# Mutating a minibinder against a DUF2288 domain-containing protein

The surface that this binder covers on its target, a DUF2288 domain-containing protein from Betaproteobacteria, is a largely nonpolar patch formed by strands, a helix and a short loop, with glutamates and lysines around it. The binder, 81 residues long, lays its first helix across the patch and also reaches it from the end of its third helix. All structures and binding outcomes described here are computational predictions, not measurements.

Target sequence: MTTPLELMRAKLNTETAKADWAELLPFFAKGQLILVSSQLDLVEVAAHIATNDTANVHAWMSSGQLIKLDDETAMDWEQRKPAIWTVVVAPWILVQERGH

Starting binder: MAKLVRLLFESYADQLREALRRSGGYGGLSASEIFAFLDEVEEEFSDEDWVEFFESYDFDGDPYSFLRALMKFAEAFRRRQ

Predicted structure:
Amino acid sequence: MTTPLELMRAKLNTETAKADWAELLPFFAKGQLILVSSQLDLVEVAAHIATNDTANVHAWMSSGQLIKLDDETAMDWEQRKPAIWTVVVAPWILVQERGH
Amino acid sequence: MAKLVRLLFESYADQLREALRRSGGYGGLSASEIFAFLDEVEEEFSDEDWVEFFESYDFDGDPYSFLRALMKFAEAFRRRQ
Repeated sequence: MTTPLELMRAKLNTETAKADWAELLPFFAKGQLILVSSQLDLVEVAAHIATNDTANVHAWMSSGQLIKLDDETAMDWEQRKPAIWTVVVAPWILVQERGH
Repeated sequence: MAKLVRLLFESYADQLREALRRSGGYGGLSASEIFAFLDEVEEEFSDEDWVEFFESYDFDGDPYSFLRALMKFAEAFRRRQ
């Protein structure tokens, strides 16, 4: 039997999208972007948020592995224009940089 | 941009539908009336309309705040038709 977390992970994996910084800028301005550490699996983190796993989410936030996107990173992305991967769990847009 | 805003709508709508199943309705409308409204706007709005909505309105993570903002936007949209 597949768990709710496994089902949510599978769903969010299909909804992962690449975005350019220009597309994300309005949502950065509203404080909706959450930066996910490069050491974490973006879809796994999103699935835990979506299934209300407050213990894991709190741990990641406390260790700095999930943070609201900071000005320094926003400026860096605006200059370098890297590929940015996104997963949406409203009201949040989770973002993580990786190569093409 | 179109994919991002469609995913935002889907995520907010899912949360709203879950809340309405528990409450039965909001703001003098039944859950079924609100579900019908969501179906209507999903059919009516182009990608550009969704981009305008999500860029133009500030709202928090509350699913009823999302519904109020969307209803206001839909009213203005239909007036422009």

Mutations are always in the binder. Each design is made from and compared with the baseline, the best design up to that point.

1. K3F and D14Y alter helix 1, where K3 rests on target A17 and D14 grazes target K11, while E55R alters a helix 3 residue whose backbone hydrogen-bonds to target K30. The design scores far below the baseline. F3 and R55 preserve the old contacts and Y14 meets target M8, so the contacts do not explain the drop.

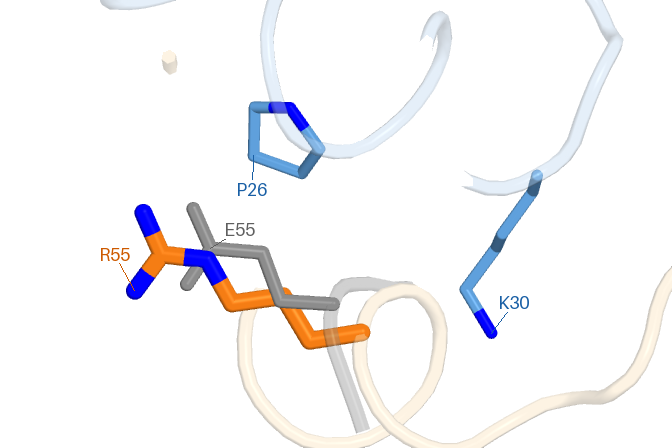
E55R beside target P26 and K30, with the old side chain gray, the new one orange and target residues blue. The close-ups each come from a single predicted structure, whose polar contacts are dashed; the text goes by what most predictions agree on, which may be fewer bonds.

2. E55W and S56Q change neighbors in helix 3, the first bonded through its backbone to target K30 and the second only brushing it. Together they are predicted to destabilize the complex severely. The binder can no longer be placed reliably. A bulky tryptophan may fit this edge poorly, or the acidic side chain, missing from both designs so far, may matter near the lysine.

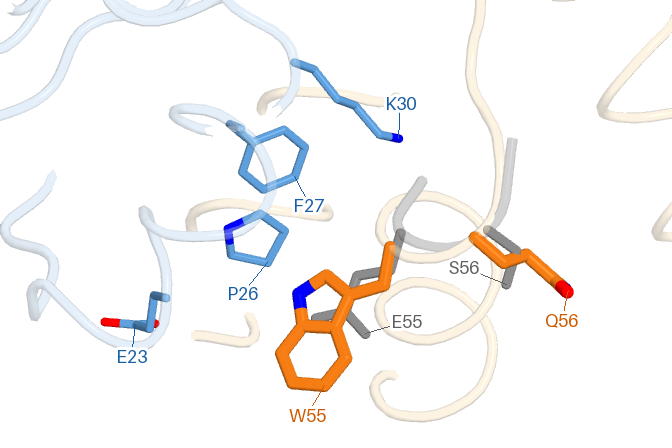
E55W and S56Q with target E23, P26, F27 and K30.

3. K3R keeps the positive charge of a residue lying against target A17, and Y57V shrinks a loop residue whose backbone bonds to target K30. This design scores above the baseline and replaces it. Both contacts persist, leaving the cause unclear. Arginine offers more hydrogen-bond donors and valine restricts the backbone, but neither mutation is tested alone.

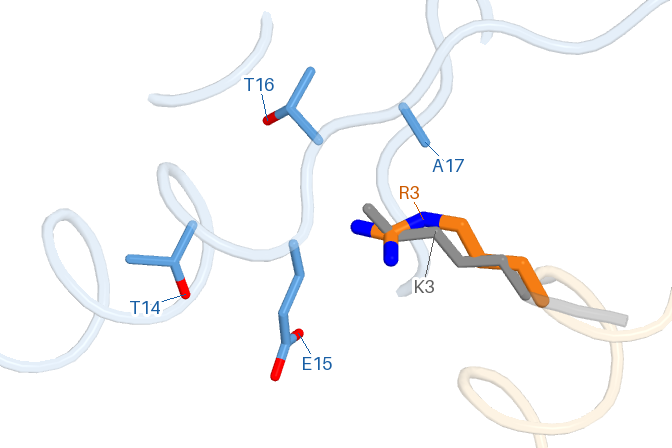
K3R with target T14, E15, T16 and A17.

4. In helix 1, L4R replaces a leucine that sits on target F27 and I93, and L7F replaces one that meets target E15 and V88. The result falls far below the baseline, with no dependable binding arrangement. Burying a charge against nonpolar side chains is a likely penalty, although the rigid ring at position 7 could also interfere.

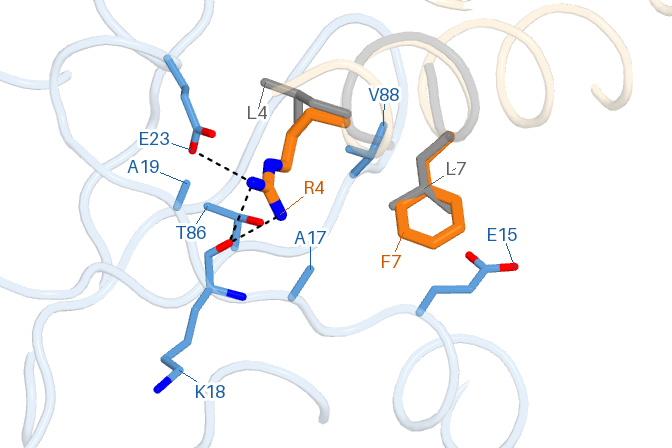
L4R and L7F with target E15, A17, A19, E23 and V88.

5. L8Y and S11T enlarge residues on the same helix face. L8 nestles among target F27, V88 and I93, while S11 touches target A90 and hydrogen-bonds to its backbone. A large destabilization is predicted, and the binder's position becomes uncertain. The site may lack room for tyrosine's polar-tipped ring, threonine's extra methyl group, or both.

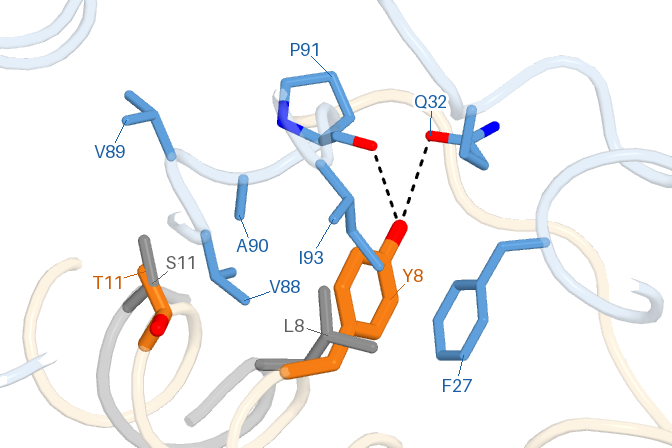
L8Y and S11T with target F27, V88, A90, P91 and I93.

6. L4I reshapes the side chain on target F27 and I93, V5A trims one that skims F27, and F77W changes a helix 4 residue with no lasting target contact. The combination is predicted to stabilize the complex and becomes the baseline. I4 and A5 keep the same partners, and W77 stays off the target. Binder L8 gains target A90, while M1 stops packing against target E23, and F54 against target F27. Helix 1 may seat better, though an effect of W77 on the fold is also possible. In this baseline, binder R3 hydrogen-bonds to target T86.

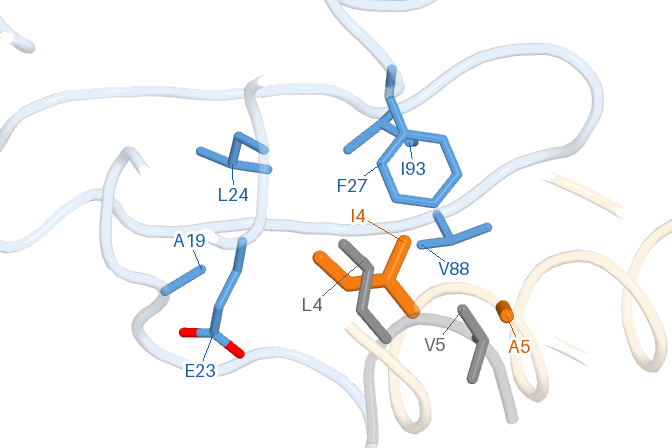
L4I and V5A with target A19, E23, L24, F27, V88 and I93.

7. E10R reverses a negative charge in helix 1 close to target E15. It comes with A2G in helix 1 and K72R in helix 4, at positions that do not engage the target. The design scores below the baseline. R10 escapes the repulsion but finds no partner. The backbone of binder residues 2 to 4 now bonds to target E23, while M1 leaves target P26 and F27 and R3 leaves target T86. Glycine may loosen the start of the helix.

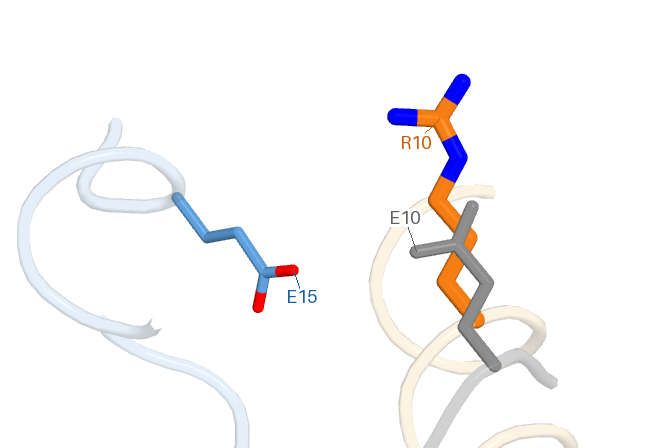
E10R beside target E15.

8. M1S shortens the terminal residue that lies on target P26 and F27, and A2G removes the methyl group of its noncontacting neighbor. The pair is predicted to destabilize the complex. Binder S1 and the I4 backbone bond to target E23, and D58 forms a salt bridge with target K30, but R3 loses target T86 and L8 loses target I93. The new polar contacts apparently cannot offset lost packing or a more flexible helix.

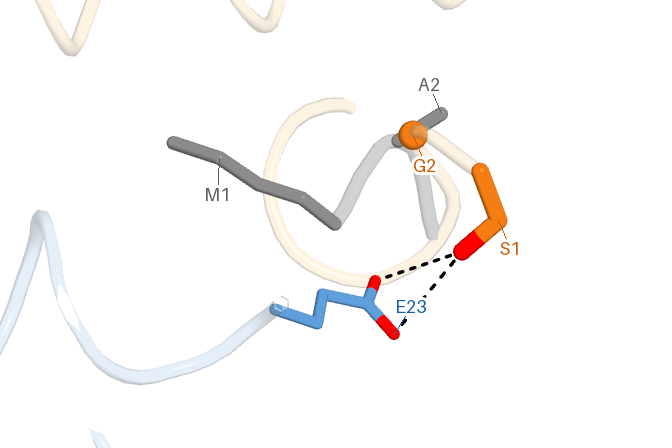
M1S and A2G near target E23, with the old binder laid onto the new pose.

9. L8M puts a flexible chain in place of the leucine touching target F27, V88, A90 and I93, and G27R changes a loop residue outside the interface. The design scores about level with the baseline, which is retained. Binder M8 trades target A90 for P91 and keeps the other partners, suggesting that methionine fills this site adequately. R27 makes no lasting contact. Binder M1 and R3 lose the same contacts as in design 7, so those losses need not be costly.

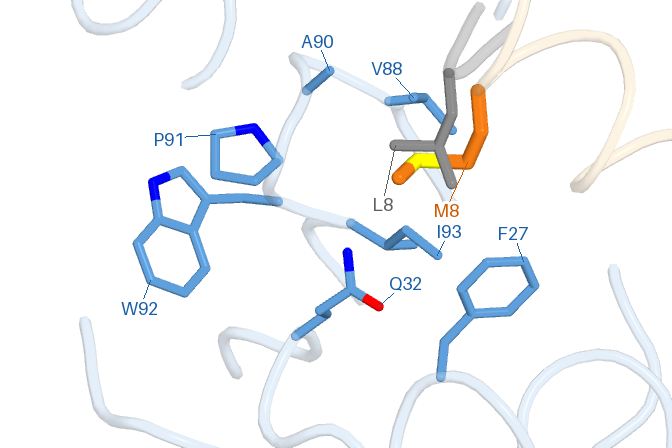
L8M among target F27, V88, A90, P91 and I93.

10. A2G is now combined with G25S in a loop and R68D in helix 4. None of the original residues holds a contact with the target. This design ends up below the baseline. G2 grazes target E23, S25 and D68 remain unengaged, and the binder's first residues again exchange target P26, F27 and T86 for E23. All three designs containing A2G score lower, which fits glycine's weak helix-forming tendency without isolating it.

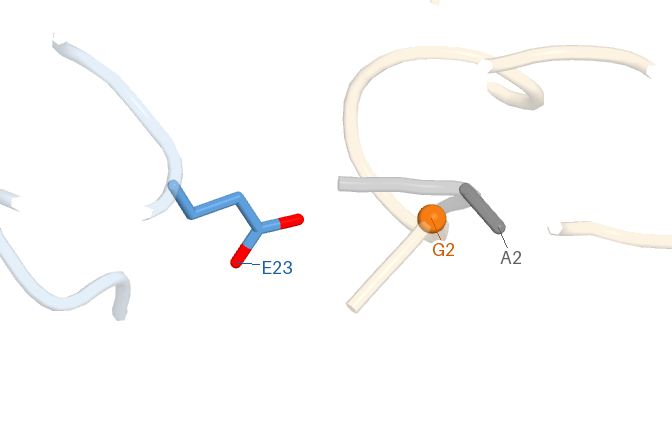
A2G beside target E23.

11. M1Y places a ring where methionine meets target P26 and F27, A5V restores valine at the fringe of F27, and V57A trims the loop residue bonded to target K30. The complex is predicted to be much less stable. Y1 keeps its packing and adds a backbone bond to target E23, and V5 leans on target F27, but A57 loses K30 and binder E55 loses target P26. A weakened hold near helix 3, or crowding around F27, could be responsible.

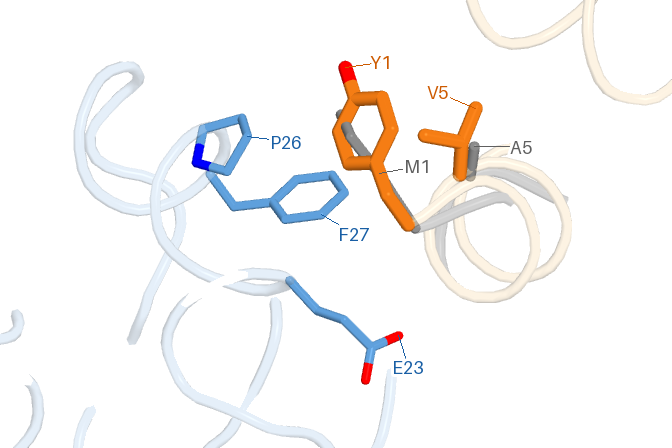
M1Y and A5V with target E23, P26 and F27.

12. L8M, at the leucine contacting target F27, V88, A90 and I93, is joined by G27R and K72R, both outside the interface. Predicted stability is essentially unchanged, and the baseline stays. The contacts shift just as in design 9. Since K72R is the only difference between the two, it appears neutral and is unlikely to explain the decline in design 7.

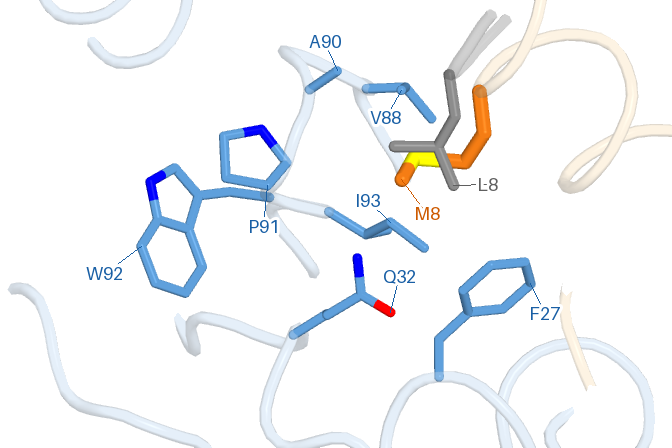
L8M with target F27, Q32, V88, A90, P91, W92 and I93.

13. R3S removes the arginine that bonds to target T86, and A5F installs a large ring where alanine scarcely reaches target F27. The design scores far below the baseline. S3 has no stable partner, and F5 packs against F27 while binder M1 loses target P26 and F27. The ring may compete with M1, and serine may be too short to reach the target strands.

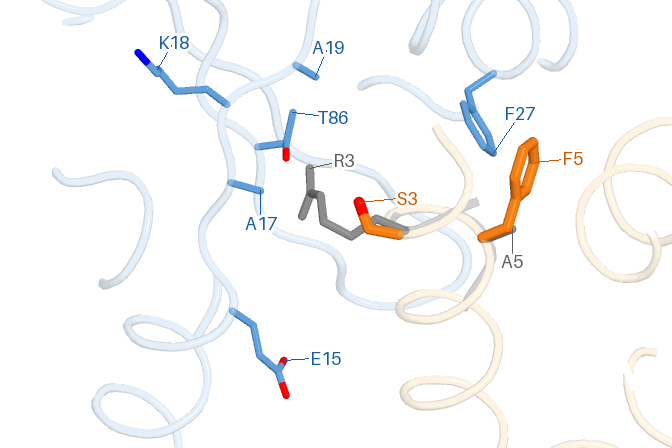
R3S and A5F with target E15, A17, K18, A19, F27 and T86.

14. S11M and Q15V replace the helix 1 side chains that hydrogen-bond to the backbone of target A90. F54W enlarges a helix 3 residue whose backbone bonds to target K30. These mutations are predicted to destabilize the complex greatly, and no trustworthy pose emerges. Neither methionine nor valine can donate the former side-chain hydrogen bonds, a plausible cause, though added bulk at position 11 or 54 may contribute.

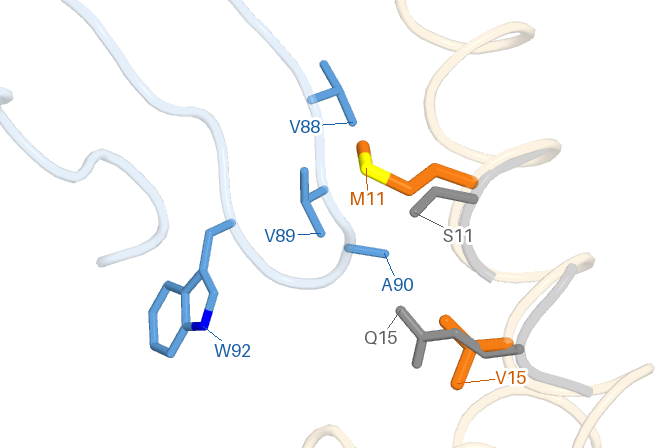
S11M and Q15V with target V88, V89, A90 and W92, the variant laid onto the earlier design's pose.

15. R3L exchanges the partner of target T86 for a nonpolar residue, and L8V shortens the leucine among target F27, V88, A90 and I93. The baseline scores above this design. L3 rests on target A17 and bonds through its backbone to target E23. V8 no longer reaches target A90, and binder I4 gives up target I93 for A19 and E23. Valine may underfill the patch, but its effect cannot be separated from the loss of arginine.

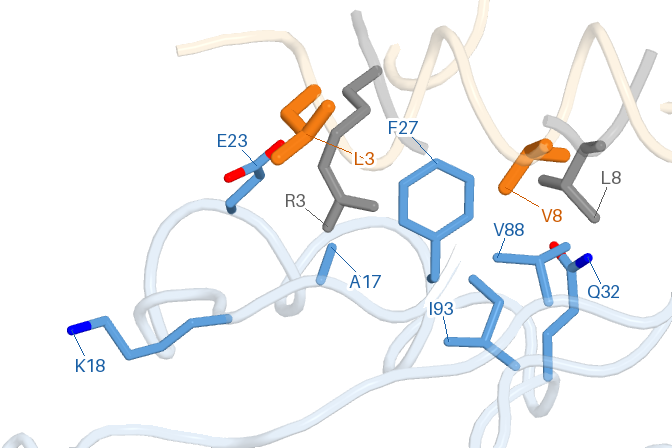
L8V and R3L with target A17, E23, F27, V88 and I93.

16. R3K and I4L restore the starting residues where arginine bonds to target T86 and isoleucine contacts target F27 and I93. The design scores far below the baseline. K3 lies on target A17 without the T86 bond, L4 keeps F27 but loses I93, and binder M1 also leaves F27. Because A5, V57 and W77 remain, the reversal suggests that R3, I4 or both contribute substantially to the earlier gains.

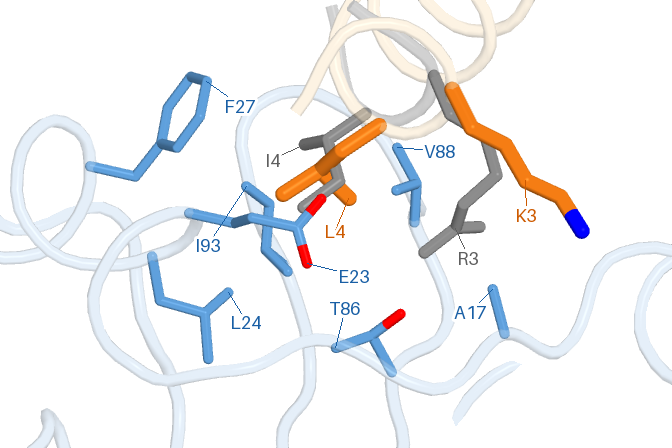
I4L and R3K with target A17, E23, F27, T86, V88 and I93.

17. R3L removes the side chain bonded to target T86, Y12V removes a helix 1 ring covering target A90 and P91, and F54N alters a residue with a backbone bond to target K30. Strong destabilization is predicted. L3 behaves as in design 15, and N54 keeps its bond and touches target F27. V12, however, only brushes A90, and binder L7 loses target E15. Uncovering P91 is a likely cost, since aromatic rings pack well against proline, though the other mutations may share the blame.

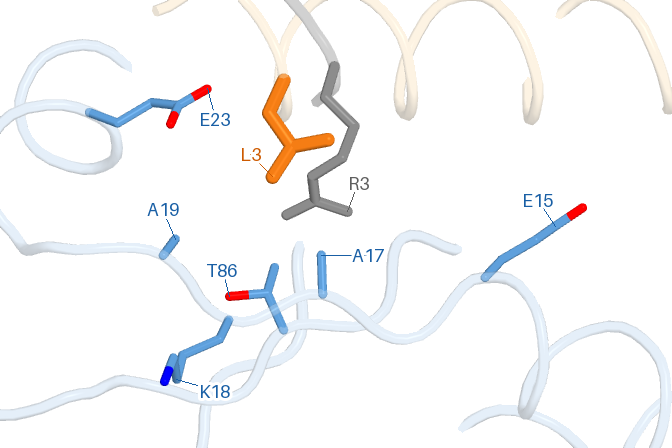
R3L with target E15, A17, K18, A19, E23 and T86.

The best overall is design 6, which carries K3R, L4I, V5A, Y57V and F77W. It scores far above the starting binder, and its interface is predicted with confidence.

Final binder: MARIARLLFESYADQLREALRRSGGYGGLSASEIFAFLDEVEEEFSDEDWVEFFESVDFDGDPYSFLRALMKFAEAWRRRQ

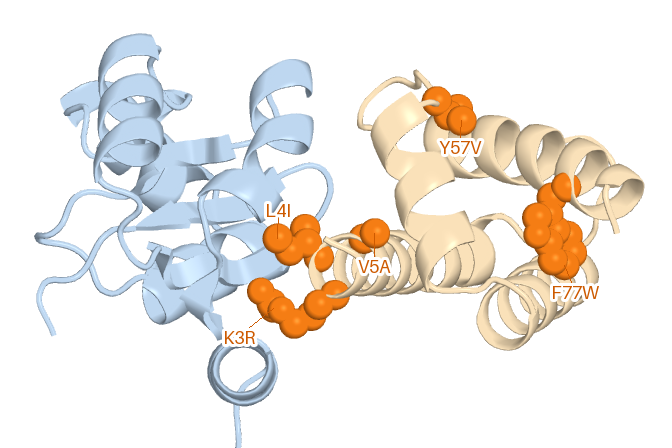
The final complex, with the target pale blue, the binder pale orange and side chains that differ from the start as orange spheres.

The predictions favor a helix that presents aliphatic side chains at binder positions 4, 7 and 8 to target F27, V88 and I93. Isoleucine at 4 does best together with arginine at 3, which reaches target T86, and position 8 accepts leucine or methionine. Farther along, the favored pattern pairs hydrogen-bond donors at 11 and 15 with the backbone of target A90, and sets an aromatic ring at 12 over A90 and P91. At the edges, binder D14 forms a salt bridge with target K11, E55 rests on target P26, and the backbones of F54 and V57 hold target K30.

Because the mutations come in groups, the warnings are less certain for any single position. The predictions disfavor designs with glycine at 2, charge at 4, larger residues at 5, aromatic rings at 7 or 8, or replacements for S11, Y12, Q15 or E55. Extra hydrogen bonds to target E23 bring no predicted gain in these designs.